# Designing a minibinder for a Pyramidobacter ASCH domain

Let's begin with a tyrosine. It sits on a strand of our target, an ASCH domain-containing protein from Pyramidobacter, and two helices of an 87-residue minibinder meet over its ring. Every structure and outcome here comes from computer prediction, so the effects on binding are informed guesses that nobody has measured.

The target, possibly one domain of a longer protein: MKALSVRQPYAWFIESGEKEVEYRTWKTDYRGDLLICASTNREPGIVEEFGVEGMKQCPAGVAVCVATLADIQPTEGIWGWILKNPRPVEYFPVKGKLHLFEVDDGLIRFSERRCKTPTELEQEPEFD

The starting binder: NLKKKIKKLLKELLKLLKENPGVFGKLAKKVEKIIKIIDKADTIAEILKTLKPVKEIAKDEDNKEIEEKVEEILEAVRERIKERESQ

This is the structural model for those sequences.
Amino acid sequence: MKALSVRQPYAWFIESGEKEVEYRTWKTDYRGDLLICASTNREPGIVEEFGVEGMKQCPAGVAVCVATLADIQPTEGIWGWILKNPRPVEYFPVKGKLHLFEVDDGLIRFSERRCKTPTELEQEPEFD
Amino acid sequence: NLKKKIKKLLKELLKLLKENPGVFGKLAKKVEKIIKIIDKADTIAEILKTLKPVKEIAKDEDNKEIEEKVEEILEAVRERIKERESQ
Repeated sequence: MKALSVRQPYAWFIESGEKEVEYRTWKTDYRGDLLICASTNREPGIVEEFGVEGMKQCPAGVAVCVATLADIQPTEGIWGWILKNPRPVEYFPVKGKLHLFEVDDGLIRFSERRCKTPTELEQEPEFD
Repeated sequence: NLKKKIKKLLKELLKLLKENPGVFGKLAKKVEKIIKIIDKADTIAEILKTLKPVKEIAKDEDNKEIEEKVEEILEAVRERIKERESQ
């Protein structure tokens, strides 16, 4: 299956369905299912914004879901990748590459996991 | 980091938009909302949607300061996307 490396928390946002467009500086003619793989680097501030429970939704270096790449739209010198129908997969280690890469279909098992969403886990400002 | 830079640039843009609220008042409110959620959401889509009409109006008004700030933000957004593409 064609795969794309995405930093956390954005891979979690895609898995949850709250993020429908992934922006890239490059495009592809490929359309179809795409394995979303969480990069080894995470964005800072996940615990601050989403708590420890949000960090649990943000594993790194693993495949997390399959989403359908339905279209790519240009805007302001970048490309918006339109993602549909995110379906969680059982986590398995993936070493990502730049651009699209291939992952063996035999490693992919769809999961019954129901992740908590970013909206459910947003942290309110702390009061002294 | 580049998210912090974008947030700072959006605050500078907001200040400029508020100097002409009759022209930019609605768009200033959208920029303010983006600033509030930029740490909690992927705001790139909303930034691009909001900056397009800001840029067009600034051109029509011959407002070079706002035009230049918009281009500065768009360049920072492109750099941010490229940063996020790396492992």

That tyrosine is Tyr23. Each round mutates the reference, meaning the best design so far. Mutated residues always belong to the binder, and the partners they touch belong to the target.

## 1. Asp42Asn/Leu48Lys/Ile81Leu/Glu85Ala

The binder's loop residue Asp42 forms a salt bridge with Lys19. Leu48, in helix 3, and Ile81, in helix 4, both rest on Tyr23, while Glu85, also in helix 4, hydrogen-bonds to Thr25.

The result is a large predicted loss. The model cannot place the binder with confidence, so we have no new contacts to read, and any of the four mutations could be responsible.

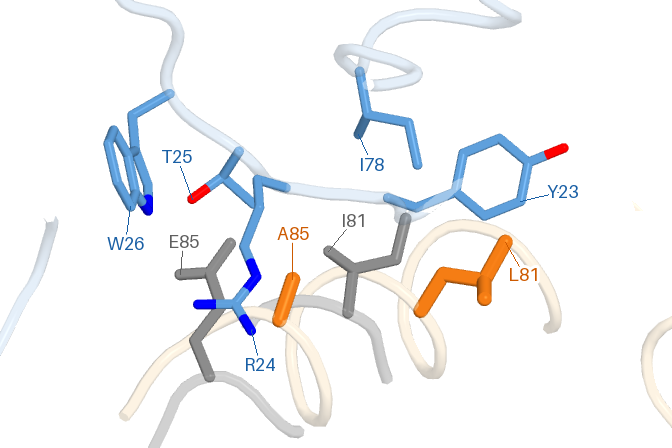
Glu85Ala and Ile81Leu near Tyr23, Arg24 and Thr25, with old side chains in gray, new ones in orange and target residues in blue. These views use one predicted model apiece and draw its polar contacts as dashes; the discussion ignores those that don't recur across predictions.

## 2. Leu48Tyr/Arg84Tyr/Ser86Glu/Gln87His

Leu48 lies against Tyr23, Glu76 and Ile78, and Arg84 of helix 4 pairs with Glu22. In the tail, Ser86 hydrogen-bonds to Arg7 and Gln87 to Asn41 and Gly96.

This design scores far below the reference. Tyr48 leaves Tyr23, Tyr84 cannot make the salt bridge, and the tail only grazes the target. These losses probably add up.

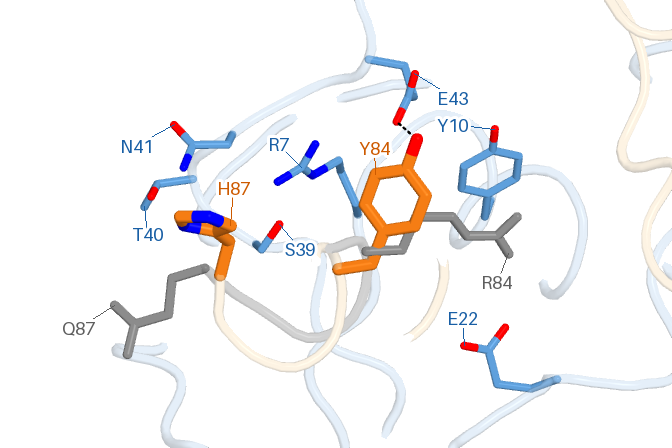
Arg84Tyr and Gln87His near the target's Arg7, Tyr10, Glu22 and Asn41.

## 3. Leu48Ile/Glu85Asp

Now two conservative swaps: the leucine on Tyr23, and the glutamate that bonds to Thr25 and its backbone.

The pair is expected to hurt badly. Ile48 keeps Tyr23 but trades Glu76 for Thr75. Asp85, one carbon shorter, bridges to Arg24 and lets go of Thr25. Reach may matter more than charge here, though the isoleucine could share the blame.

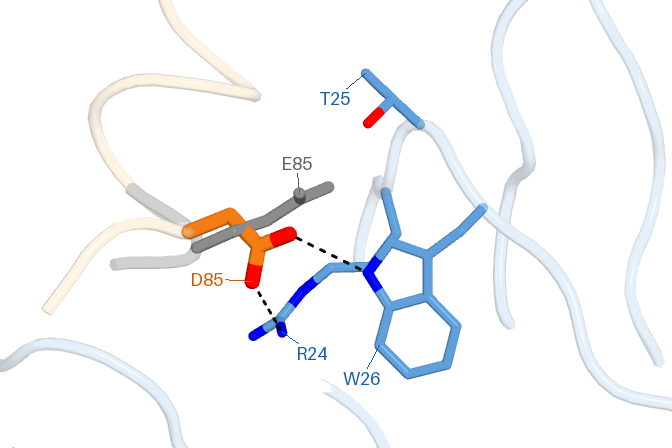
Glu85Asp beside the target's Arg24, Thr25 and Trp26.

## 4. Leu48Val/Arg80His/Glu85Asn/Ser86Gly

Alongside Leu48 on Tyr23, Glu85 on Thr25 and Ser86 on Arg7, we change Arg80 in helix 4, which bonds to Tyr10 and pairs with Glu43.

The variant ranks lower. Val48 touches only Thr75, His80 has no lasting partner, Asn85 bonds to Arg24, and Gly86 just brushes Leu98. The shorter residues seem unable to reach the old partners.

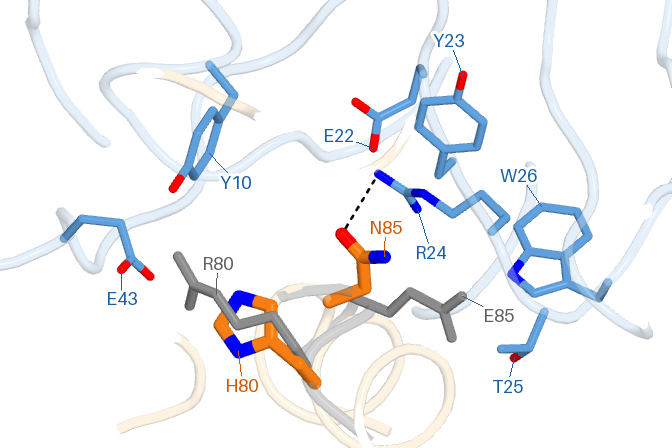
Glu85Asn and Arg80His near the target's Tyr10, Arg24, Thr25 and Glu43.

## 5. Ala41Phe/Lys55Arg

Ala41, in the loop after helix 2, hardly reaches Phe13. Lys55, in helix 3, pairs with Glu76.

Here we get a predicted gain, and both mutations enter the reference. Phe41 nestles against Phe50, Pro118 and Glu122, Arg55 keeps the salt bridge, and the binder's Lys40 picks up Glu49 and Phe50. The ring plausibly covers greasy surface that alanine left open, although neither mutation is tested alone.

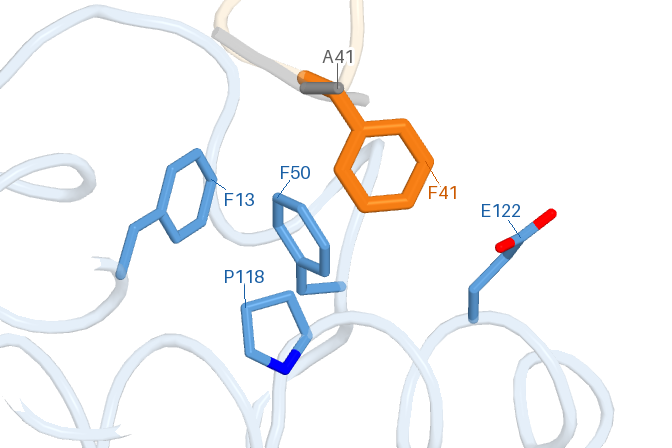
Ala41Phe among the target's Phe13, Phe50, Pro118 and Glu122.

## 6. Lys11Glu/Gly22Lys

These positions, in helices 1 and 2, have no persistent contact with the target.

The design scores about level with the reference, which stays. The new residues make no lasting contact either, which probably explains the tie, despite some reshuffling around the binder's Lys40.

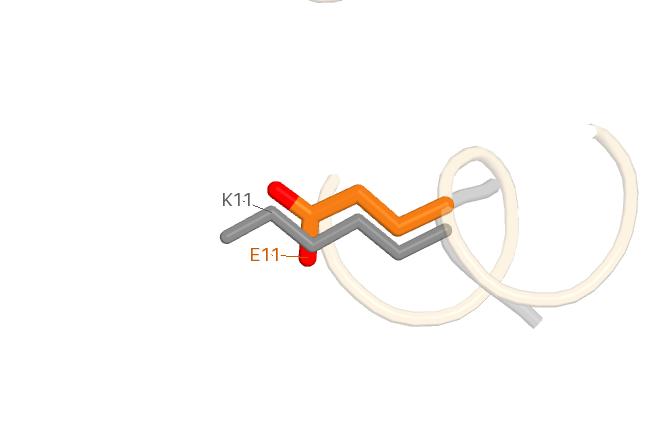
Lys11Glu, with no target residue close enough to draw.

## 7. Lys40Ala/Phe41Arg/Glu83Thr/Glu85Tyr

Lys40, in helix 2, bonds to the backbone of Glu49, and Phe41 covers Phe50 and Pro118. In helix 4, Glu83 makes a backbone hydrogen bond to Arg7, and Glu85 holds Thr25.

The set is predicted to destabilize the complex severely. Ala40 loses Glu49, Arg41 turns to Thr119 and Glu122, and Thr83 disengages. Tyr85 swings toward Val6, Arg7 and Glu22, while the binder's Arg84 loses its Glu22 bridge. The bulky ring may be disrupting that polar network.

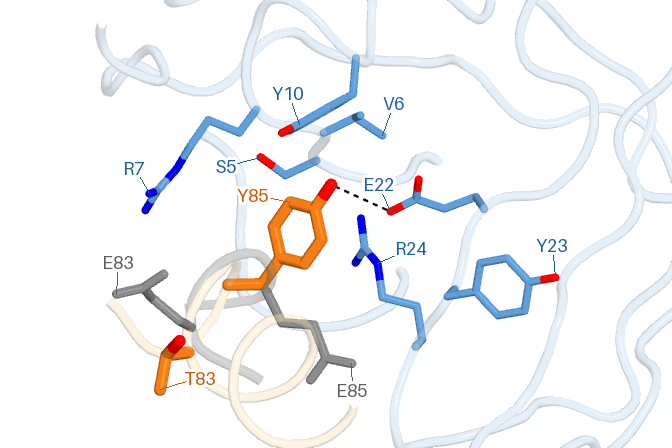
Glu85Tyr and Glu83Thr near the target's Val6, Arg7, Glu22 and Arg24.

## 8. Ile37Val/Lys52Gln/Ile81Val/Gln87Asn

Ile37, in helix 2, and Lys52, in helix 3, have no regular partners. Ile81 rests on Tyr23, Arg24 and Ile78, and Gln87 now only skims the surface.

This one ranks higher, and all four are carried forward. Gln52 hydrogen-bonds to Thr75 and Glu76, Asn87 bonds to Ser39, and Val81 trades Ile78 for Thr25. Val37 stays off the interface. The new hydrogen bonds are a likely explanation, but we cannot divide the credit.

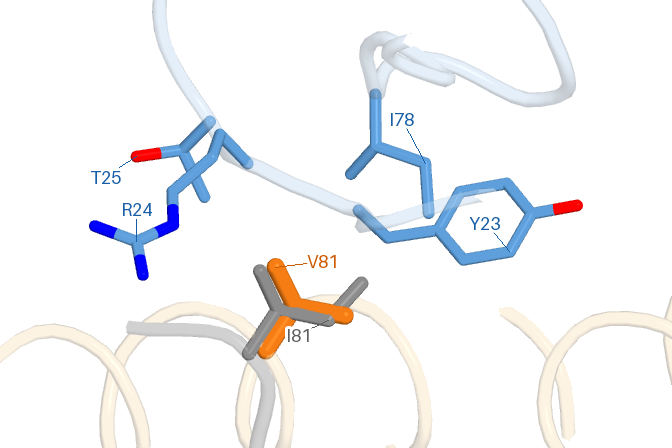
Ile81Val against the target's Tyr23, Arg24, Thr25 and Ile78.

## 9. Val37Ile/Glu46Ala/Val77Thr/Arg84Gln

Val37 and Glu46 lack steady contacts, Val77 grazes Ile78, and Arg84 lies on Tyr10 while pairing with Glu22.

The outcome is a predicted loss. Gln84 keeps Tyr10 and even hydrogen-bonds to it, but the salt bridge is gone. The other three have no lasting partners, making that bridge the leading suspect.

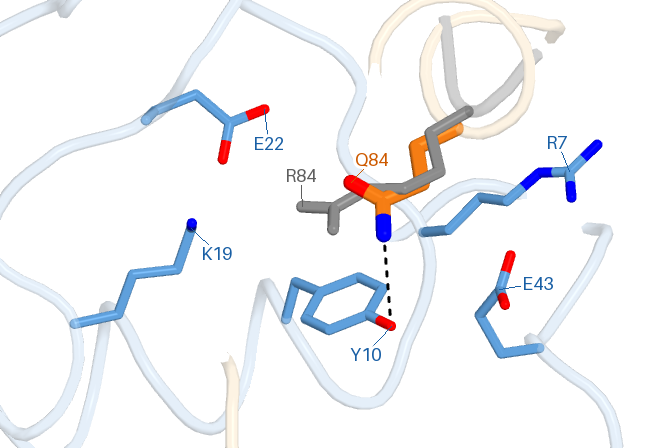
Arg84Gln near the target's Tyr10, Lys19 and Glu22.

## 10. Phe41Arg/Ile44Thr/Asp60Ser/Asn87Gln

Phe41 covers Phe50 and Pro118, and Ile44 of helix 3 sits on Tyr23. Asp60 is away from the interface, and Asn87 bonds to Ser39.

The ranking hardly moves, so we keep the reference. Arg41 retains Pro118, bonds to Thr119, and bridges to Glu18 and Glu122, apparently making up for the ring. Thr44 stays on Tyr23, and Gln87 bonds to Asn41 and Gly96. This suggests that Arg41 was not the main problem in round 7.

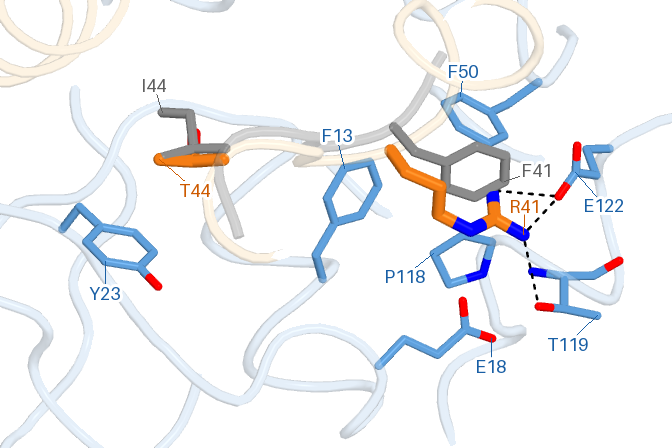
Phe41Arg and Ile44Thr near the target's Glu18, Tyr23, Pro118 and Glu122.

## 11. Asp39Gly/Arg84Lys

Asp39, in helix 2, makes only glancing contact with Glu49. Arg84 pairs with Glu22, close to the positive Lys19.

These mutations are expected to hurt. Lys84 remains near Lys19 yet misses Glu22, so positive charge alone seems insufficient. Gly39 has no partner and might loosen its helix. The binder's Phe41 also slides from Pro118 toward Pro9, Tyr10 and Phe13.

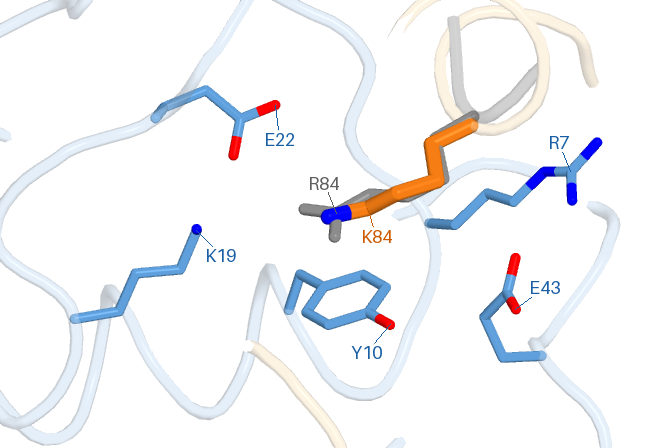
Arg84Lys near the target's Tyr10, Lys19 and Glu22.

## 12. Lys40Arg/Arg80Gln/Lys82Glu/Glu85Gly

Lys40 now pairs with Glu122, and Arg80 holds Tyr10 and Glu43. Lys82 leans on Thr25, to which Glu85 hydrogen-bonds.

The design scores below the reference. Arg40 keeps only Glu49, Gln80 disengages and Gly85 gives up Thr25, though Glu82 still touches it. The binder's Arg84 loses Glu22 as well. Three missing salt bridges and the lost hydrogen bonds could readily account for this.

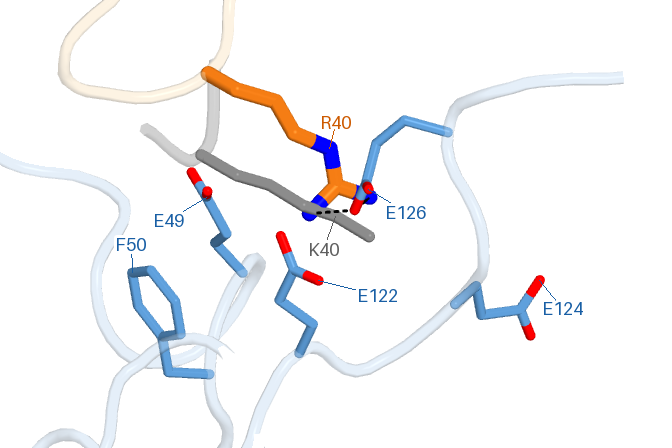
Lys40Arg near the target's Glu49, Phe50 and Glu122.

## 13. Asp42Met/Gln52Met

Asp42 touches Tyr10 and Phe13 and pairs with Lys19. Gln52 hydrogen-bonds to Thr75 and Glu76.

The double methionine ranks lower. Met42 lies against Phe13 and Lys19, and Met52 against Glu76, but the polar bonds vanish. Nonpolar contact appears to be a poor substitute at one or both sites.

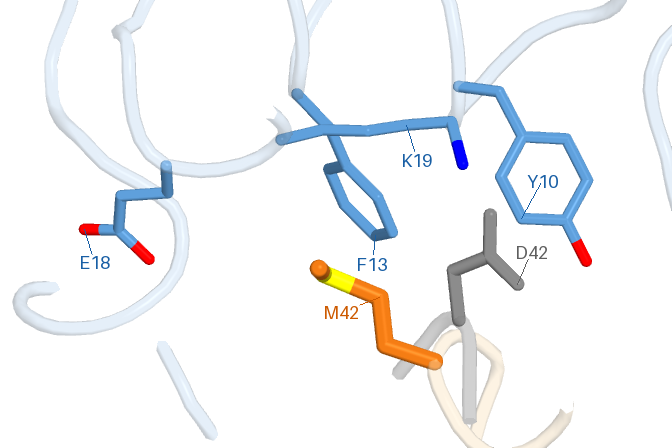
Asp42Met beside the target's Tyr10, Phe13 and Lys19.

## 14. Lys33Arg/Asn87Gln

Lys33, in helix 2, has no regular partner, and the terminal Asn87 bonds to Ser39.

We see essentially no predicted change, and the reference stands. Arg33 stays clear, Gln87 merely brushes the target, and the binder's Arg78 gains a bridge to Glu76. The Ser39 bond looks dispensable.

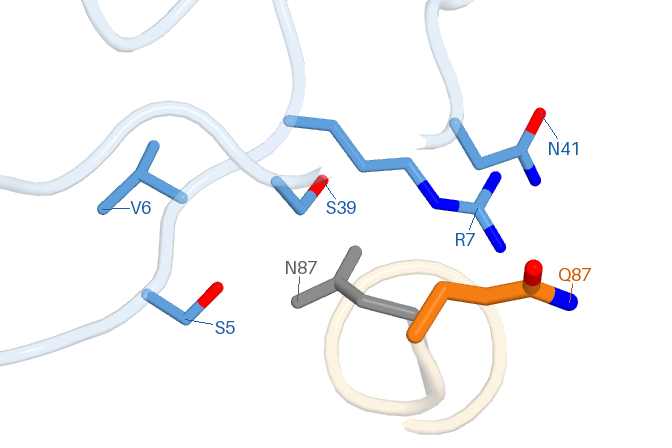
Asn87Gln near the target's Ser5, Ser39 and Asn41.

## 15. Asp39Leu/Ile44Phe

Asp39 is at the fringe of Glu49, and Ile44 rests on Tyr23.

This pair is predicted to destabilize the complex. Leu39 finds no partner, and Phe44 still touches Tyr23. Elsewhere in the binder, Phe41 leaves Pro118 and Arg80 loses its Tyr10 bond. The larger ring may nudge the binder aside, but the contacts don't settle it.

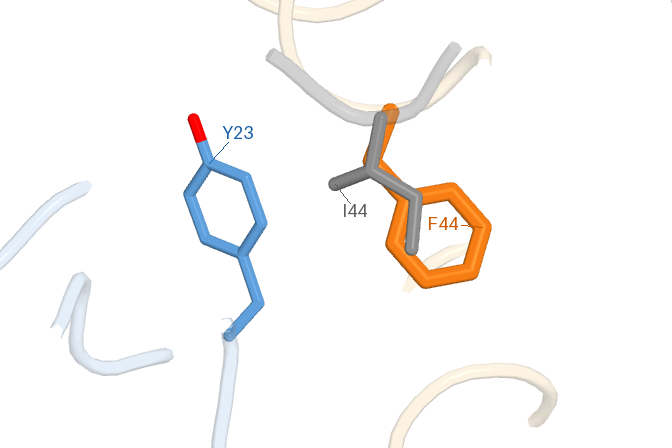
Ile44Phe against the target's Tyr23.

## 16. Lys40Glu/Glu46Asp/Lys82Ile/Glu85Ile

Lys40 bridges to Glu122, Glu46 has no steady partner, and both Lys82 and Glu85 contact Thr25.

A large predicted loss follows. Glu40 puts negative charge beside Glu49 and Glu122, which should repel it. Ile82 keeps Thr25, but Ile85 touches only Arg24, and its side chain cannot hydrogen-bond. Positions 40 and 85 are the likelier causes.

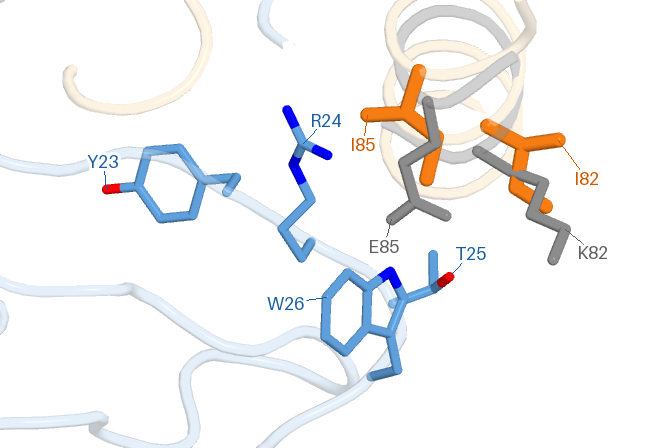
Glu85Ile and Lys82Ile near the target's Arg24, Thr25 and Trp26.

## 17. Arg55Ala/Leu74Gly/Arg80Glu/Arg84Leu

The three arginines pair with Glu76, Glu43 and Glu22, respectively, and Leu74 of helix 4 lies against Glu76.

The variant ranks far lower. Ala55 and Gly74 lose contact, Glu80 faces the like-charged Glu43, and Leu84 rests on Tyr10 and Glu43. Removing three salt bridges while adding a repulsion is the probable reason.

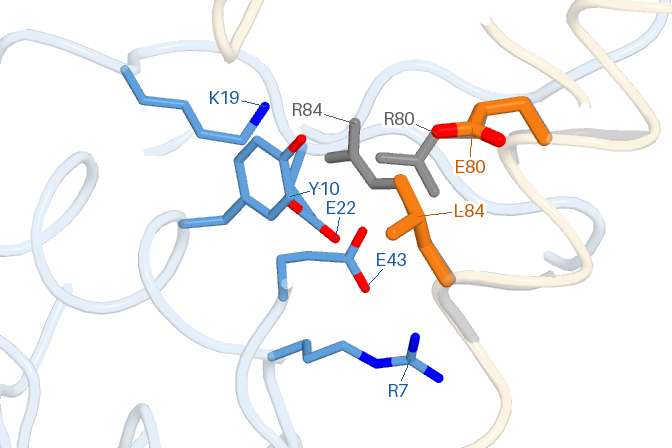
Arg84Leu and Arg80Glu near the target's Tyr10, Glu22 and Glu43.

## What this target wants

The best design comes from round 8 and carries Ile37Val/Ala41Phe/Lys52Gln/Lys55Arg/Ile81Val/Gln87Asn. It scores far above the start, with a confidently predicted interface.

Its sequence: NLKKKIKKLLKELLKLLKENPGVFGKLAKKVEKIIKVIDKFDTIAEILKTLQPVREIAKDEDNKEIEEKVEEILEAVRERVKERESN

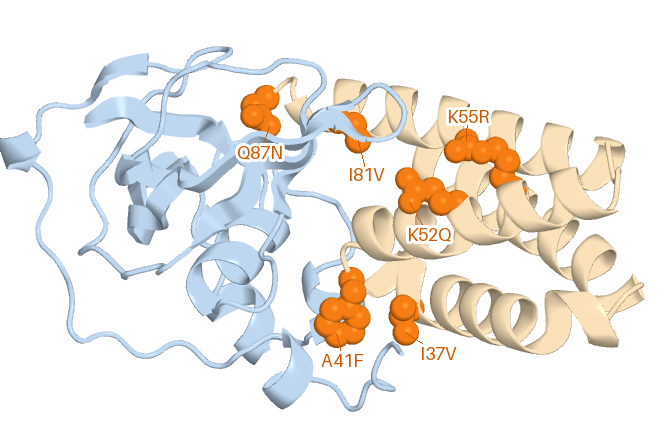
The final complex, with the target in pale blue, the binder in pale orange and side chains that differ from the start as orange spheres.

Because mutations always come in groups, these lessons are inferences. The predictions favor a compact, nonpolar cluster on the target's Tyr23, made of the binder's Ile44, Ala45, Leu48 and Val81. Threonine seems tolerated at 44, whereas every design replacing Leu48 ranks lower.

Around that cluster they favor polar side chains with the proper reach. The binder's Glu85 holds Thr25, and its Arg80 and Arg84 pair with Glu43 and Glu22. Every design replacing one of these three scores below its reference, even with aspartate at 85 or lysine at 84. The binder's Lys40 suits Glu122, its Asp42 suits Lys19, and its Gln52 and Arg55 suit Glu76. Position 41 appears to welcome a large side chain, either phenylalanine on Phe50 and Pro118 or arginine reaching nearby glutamates, while position 87 is forgiving.

What the predictions discourage is acid at 40 or 80, trading polar bonds for nonpolar contact, and assuming that a conservative swap will reach the same partner.